# A nanobody against a halobacterial response regulator

The nanobody covers a helix, the neighbouring strand and nearby loops on its target, a response regulator from Halobacteria. All structures and binding effects described here are predicted by computation, not measured in a laboratory.

Target sequence: MSSGDLFVIDDNPGDIRFIEEAFSVSELSLTIHTVNTQDEALDLIHQRNEHEDTPRPDVALLDWRLSQTTGKEILDAAKSVTPPLPVVVMSSSKPQVQSENAPISWADQIIEKPTDPEMYVELLRPYLTAQ

Starting nanobody: QVQLQESGGGLVQAGSSLRLACAATGSISGIGSMGWYRQAPGKQRGMVAIIFSSGRIYYADSVKGRFTISRDNAKNTVYLQMNSLKPEDTATYYCHAYIRIRSSYTIRGSKYWGQGTQVTVSS

Folding the sequences together gives this model.
Amino acid sequence: MSSGDLFVIDDNPGDIRFIEEAFSVSELSLTIHTVNTQDEALDLIHQRNEHEDTPRPDVALLDWRLSQTTGKEILDAAKSVTPPLPVVVMSSSKPQVQSENAPISWADQIIEKPTDPEMYVELLRPYLTAQ
Amino acid sequence: QVQLQESGGGLVQAGSSLRLACAATGSISGIGSMGWYRQAPGKQRGMVAIIFSSGRIYYADSVKGRFTISRDNAKNTVYLQMNSLKPEDTATYYCHAYIRIRSSYTIRGSKYWGQGTQVTVSS
Repeated sequence: MSSGDLFVIDDNPGDIRFIEEAFSVSELSLTIHTVNTQDEALDLIHQRNEHEDTPRPDVALLDWRLSQTTGKEILDAAKSVTPPLPVVVMSSSKPQVQSENAPISWADQIIEKPTDPEMYVELLRPYLTAQ
Repeated sequence: QVQLQESGGGLVQAGSSLRLACAATGSISGIGSMGWYRQAPGKQRGMVAIIFSSGRIYYADSVKGRFTISRDNAKNTVYLQMNSLKPEDTATYYCHAYIRIRSSYTIRGSKYWGQGTQVTVSS
């Protein structure tokens, strides 16, 4: 089995399906870990509760707007673990910096959600392939 | 384990049609997608057509308007109707399937390839 673990934090099932389909036709083998709440995302990042034995993901793909909140606390947590978890933030608009503690500029990339599935594969490939 | 069996290849003249079929058998937990790739000698394997469980279909630009992919879910079988064949369509055609397993927090899958069926289009 593969080579990569992708963490997707997005509460839209259509987005998750689109991402799965994009990778299903790529050369990459992948496990996609999905959560749709902030609490579950924090549990996965800190490997606690249901996620105690979940492998650390290679990269997180974070929808900045989650059910009327932003991904700020999730980004903070991802960058606070050792080593920091790479994060690509998705937004339909440019998020505003909300706090000095974890401004969105700490994300490894900030993108608009692609409409072309190949863009997900190309964008995430560097994080999902070893050396 | 999943096995993919292709059929329907052959030698035809340019302008002719062929219909490929690929049946999936074995331990099929859920088909995420099925489709066709092709590889001519000395070239990389390339996508021809994919049909997803969602109903979304993709075609390579070189075959749009000439090839049609379809499926029979009851038989776990995908078909490729290839019309107006050109010598450039000569290749080994491979069936591909993505079989997935979902759990509460994970989606993972395995990719399977058929052994390939030869299509040769003479001028």

Numbering runs sequentially along each chain, not by an antibody scheme. Each trial makes one substitution in the baseline, the best nanobody so far.

## CDR2 against the helix

What does F52Y do in CDR2? It is predicted to impair binding severely. Phe52 rests against target Glu21 and Val25, whereas the tyrosine variant cannot be placed reliably. The added hydroxyl may be hard to accommodate on this patch.

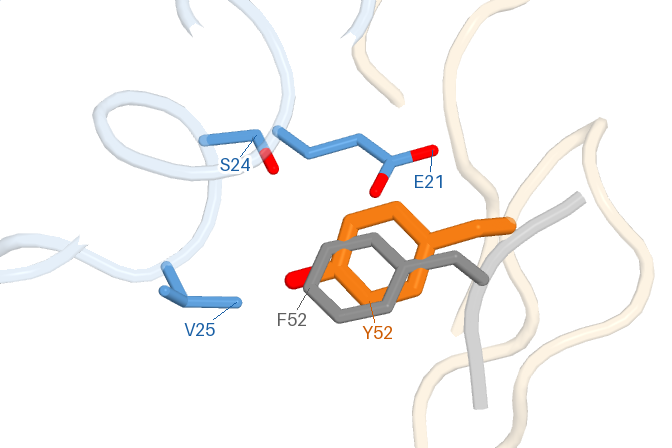
F52Y beside target Glu21, Ser24 and Val25, with the old side chain gray, the new one orange and target residues blue. These views use one predicted model apiece and draw its polar contacts as dashes; a bond that most other predictions lack is treated as absent in the text.

How does S54A compare? It ranks about the same, so Ser54 stays. Alanine gives up a hydrogen bond to target Glu21, and the nanobody shifts. New contacts, including a hydrogen bond from its Ser33 to target Ser24, may offset this and other losses.

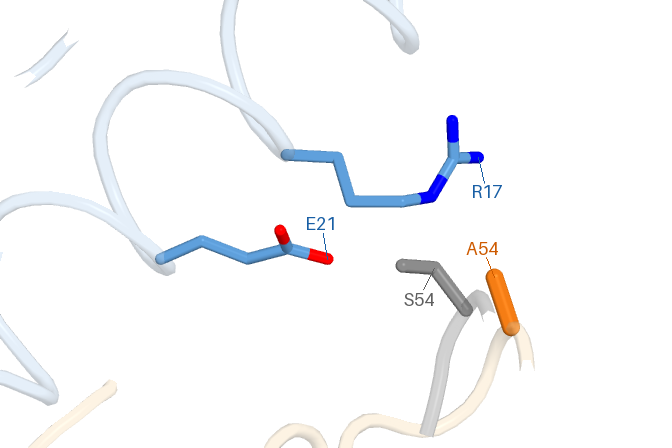
S54A with target Arg17 and Glu21.

## CDR3 and the surrounding surface

What follows from K111H in CDR3? The modelled interaction gets much weaker. Lys111 touches target Ser24 and hydrogen-bonds to the backbone of target Phe23, Ser26 and Leu28, where the helix ends. Histidine yields no dependable binding geometry, probably because its shorter ring cannot replace lysine's charged tip.

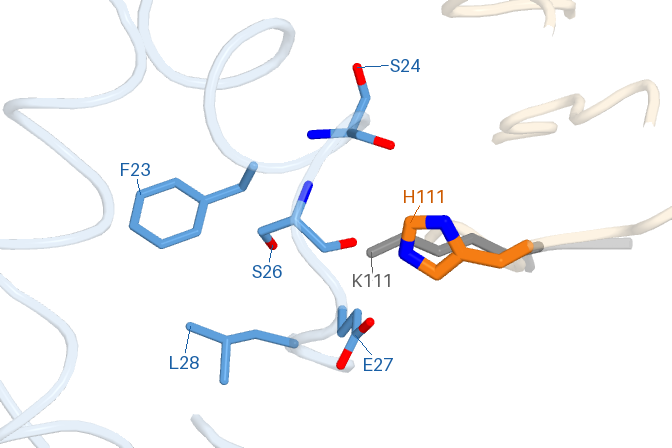
K111H with target Phe23, Ser24, Ser26, Glu27 and Leu28.

And S110G, next door? It ranks worse. Ser110 has no lasting contact with the target, yet the glycine variant's placement is uncertain. The contacts do not explain this, though glycine may loosen the loop.

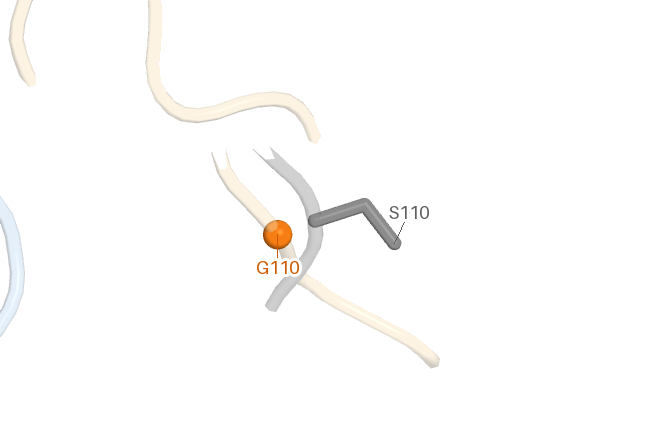
S110G laid onto the baseline pose, with no target residue close enough to draw.

How does the charge reversal K111E fare? The calculation strongly disfavors it and finds no convincing arrangement of the complex. Backbone carbonyls at the end of a helix suit a positive group, which plausibly explains why neither glutamate nor largely neutral histidine can stand in for Lys111.

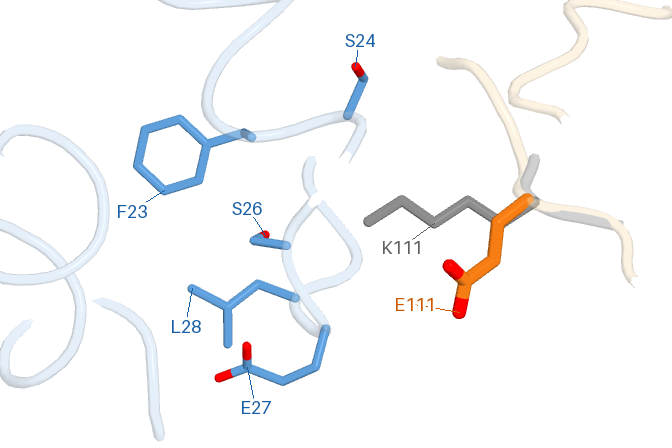
K111E laid onto the baseline pose, with target Phe23, Ser24, Ser26, Glu27 and Leu28.

What is the effect of R100L? It is expected to hurt greatly. Arg100 forms a salt bridge with target Glu20, and with leucine the nanobody has no well-defined position. Losing that charge pair is the likely cause.

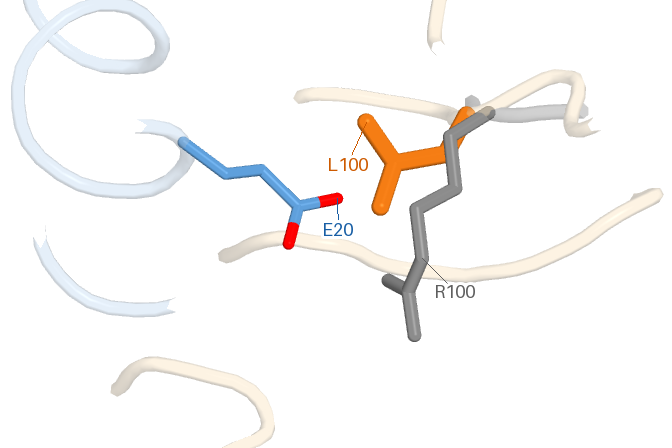
R100L with target Glu20.

What happens with S104R? It is predicted to improve binding and enters the baseline. Ser104 makes no consistent contact, while the longer arginine brushes target Thr34, Glu40 and Glu50. Attraction to these glutamates may account for the gain, although the contact is light.

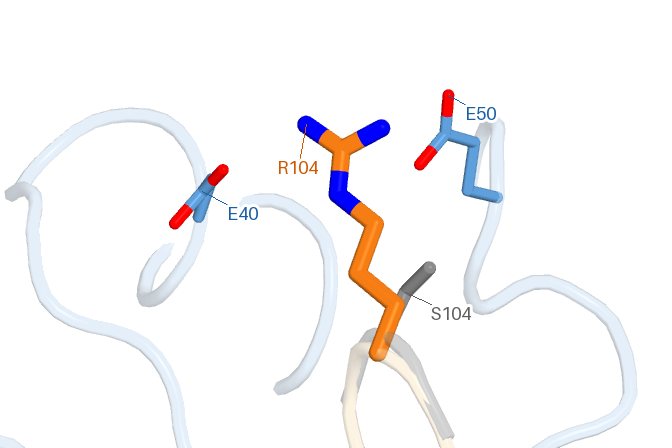
S104R with target Glu40 and Glu50.

Where does S110D rank? It ranks better and is carried forward. Neither serine nor aspartate stays in contact with the target, so the effect seems indirect, perhaps through loop shape. Elsewhere, nanobody Tyr98 gains a hydrogen bond to target Glu20, Arg100 settles against that same glutamate, and Thr106 meets target His33, while nanobody Tyr58 leaves target Pro117.

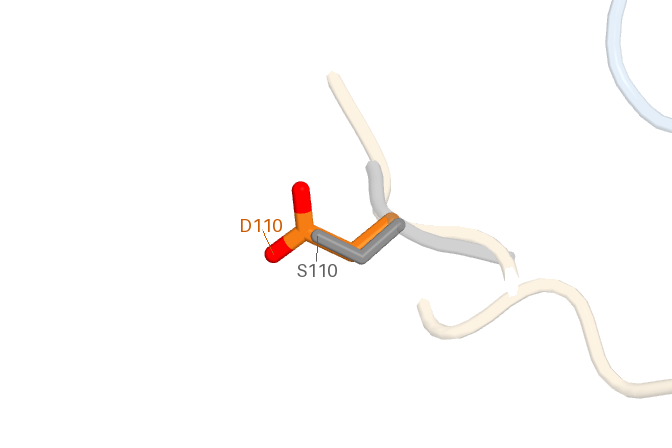
S110D, with no target residue near enough to show.

## The CDR2 side of the interface

What does Y58I change? The ranking is essentially unchanged, and Tyr58 stays. In this baseline neither side chain holds a contact with the target, which suggests a peripheral position.

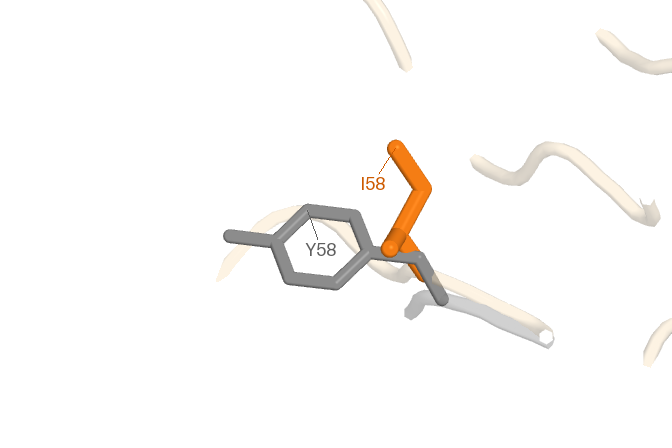
Y58I, with no target residue within drawing range.

How does the interface respond to S54D? The modelled interaction becomes far weaker. Serine's hydrogen bond to target Glu21 gives way to a negative charge beside that glutamate. Since alanine is tolerated in an earlier baseline, repulsion is a likelier cause than the missing bond.

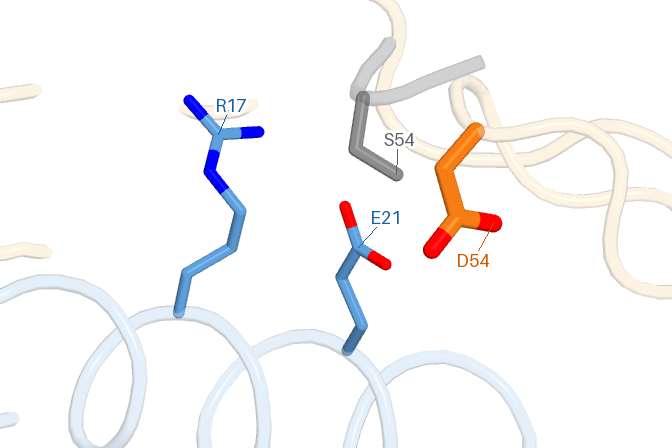
S54D with target Arg17 and Glu21.

## Along the face of the helix

What comes of removing a hydroxyl with Y98F? The design ranks far worse. Phenylalanine still lies against target Glu20 and Ser24 and also reaches target Ile32, but it cannot hydrogen-bond to Glu20. That bond appears to be worth more than the extra nonpolar contact.

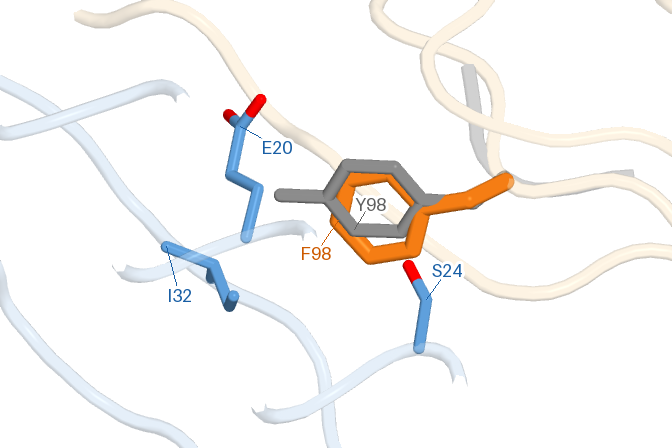
Y98F with target Glu20, Ser24 and Ile32, the old binder laid onto the new pose.

What does reversing the charge with R102E do? It is favored by the calculation and joins the baseline. Arg102 forms a salt bridge with target Glu20; Glu102 pairs with target Arg17 instead. Nanobody Arg100 already serves Glu20, so the charges may now be better distributed. Arg100 also comes against the like-charged Arg17, and nanobody Tyr58 regains target Pro117.

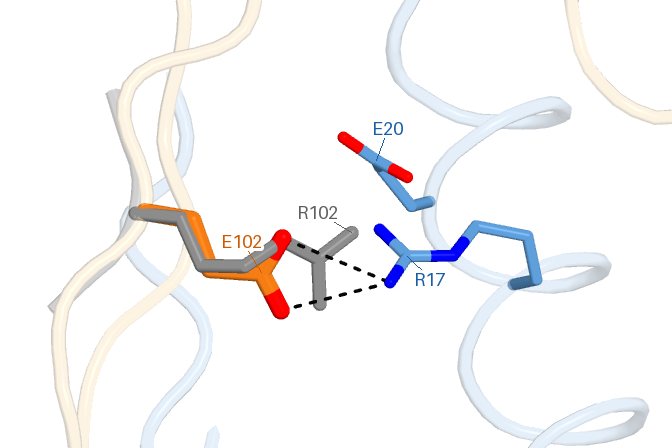
R102E with target Arg17 and Glu20.

How does F52N fare in CDR2? It is expected to hurt. Asparagine only grazes target Glu21, Ser24 and Val25, and nanobody Arg56 loses its contact with target Phe18 and its salt bridge to Glu21. New hydrogen bonds from nanobody Ser33 and Ser53 apparently do not make up for these losses and the missing ring.

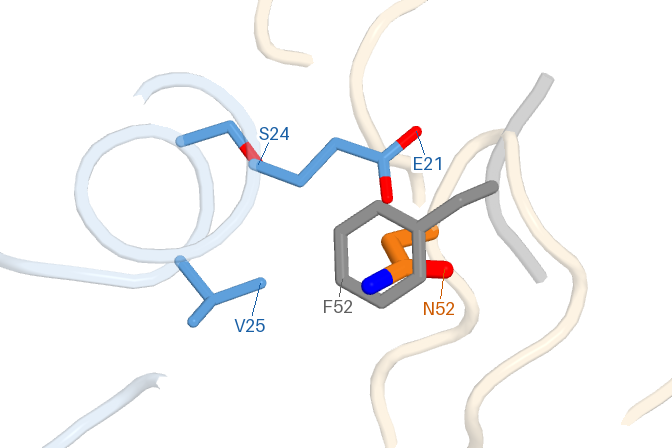
F52N with target Glu21, Ser24 and Val25.

What about a branched side chain, with Y98I? It is predicted to impair binding sharply. Isoleucine keeps tyrosine's contact with target Ser24 but none with target Glu20, probably for lack of reach and a polar tip. Nanobody Lys111 also loses its hydrogen bond to the backbone of target Phe23.

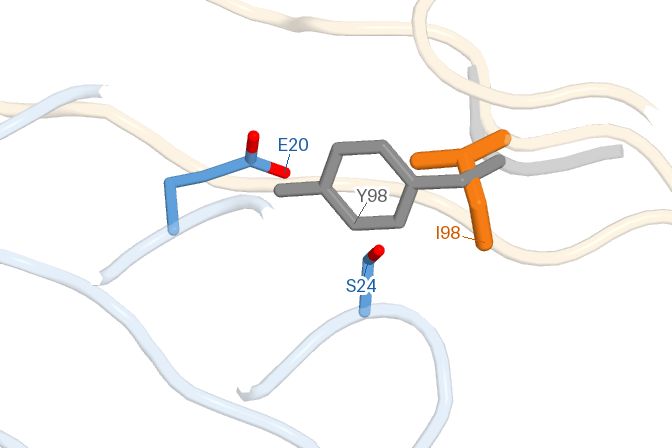
Y98I with target Glu20 and Ser24.

And a positive charge there, with Y98R? It is heavily disfavored by the calculation. Arginine trades tyrosine's hydrogen bond for a salt bridge with target Glu20 and still touches target Ser24. However, nanobody Glu102 loses target Arg17, and Lys111 loses target Phe23 and Ser24. The new pairing seems to come at the expense of its neighbours.

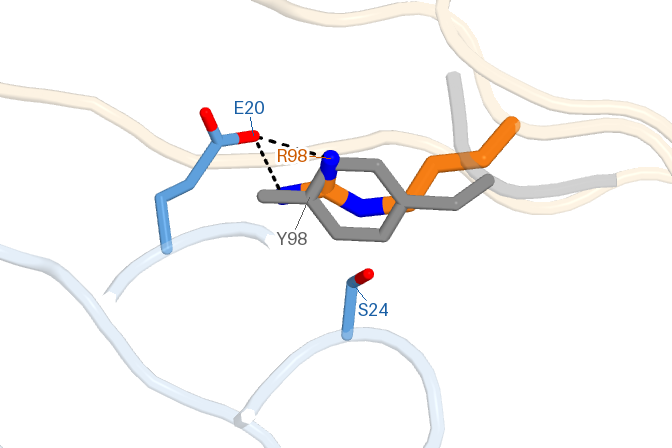
Y98R with target Glu20 and Ser24.

## The whole interface

The best design carries S104R, S110D and R102E. It ranks far better than the starting nanobody, and its interface is predicted with confidence.

Final nanobody: QVQLQESGGGLVQAGSSLRLACAATGSISGIGSMGWYRQAPGKQRGMVAIIFSSGRIYYADSVKGRFTISRDNAKNTVYLQMNSLKPEDTATYYCHAYIRIESRYTIRGDKYWGQGTQVTVSS

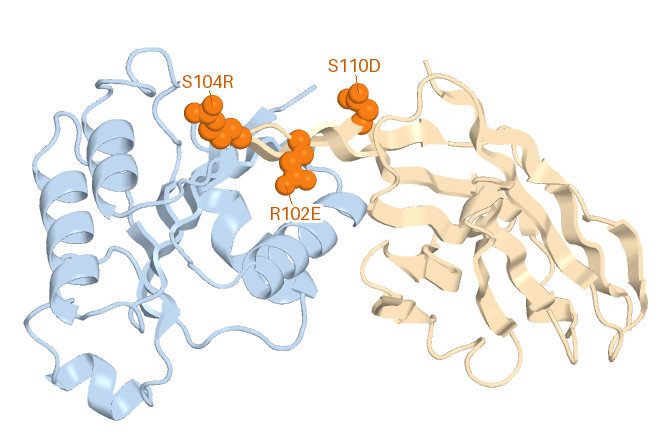
The final complex, with the target pale blue, the nanobody pale orange and side chains that differ from the start as orange spheres.

Along the target helix, the predictions favor a nanobody with a nonpolar aromatic ring at 52, tyrosine with its hydroxyl at 98, arginine at 100 for target Glu20, and lysine at 111 for the backbone at the helix end. Nanobody Tyr105 and Ile107 make backbone hydrogen bonds to target Thr34 and Ile32, although no trial tests them.

Around this core, the predictions favor charges matched locally: glutamate at 102 for target Arg17, and arginine at 104, which forms a salt bridge with target Glu50 in the final model. Aspartate at 110 is favored without a direct contact, while alanine at 54 and isoleucine at 58 are tolerated. The calculation argues against acids at 54 or 111, glycine at 110, and every replacement tried for Phe52, Tyr98, Arg100 and Lys111.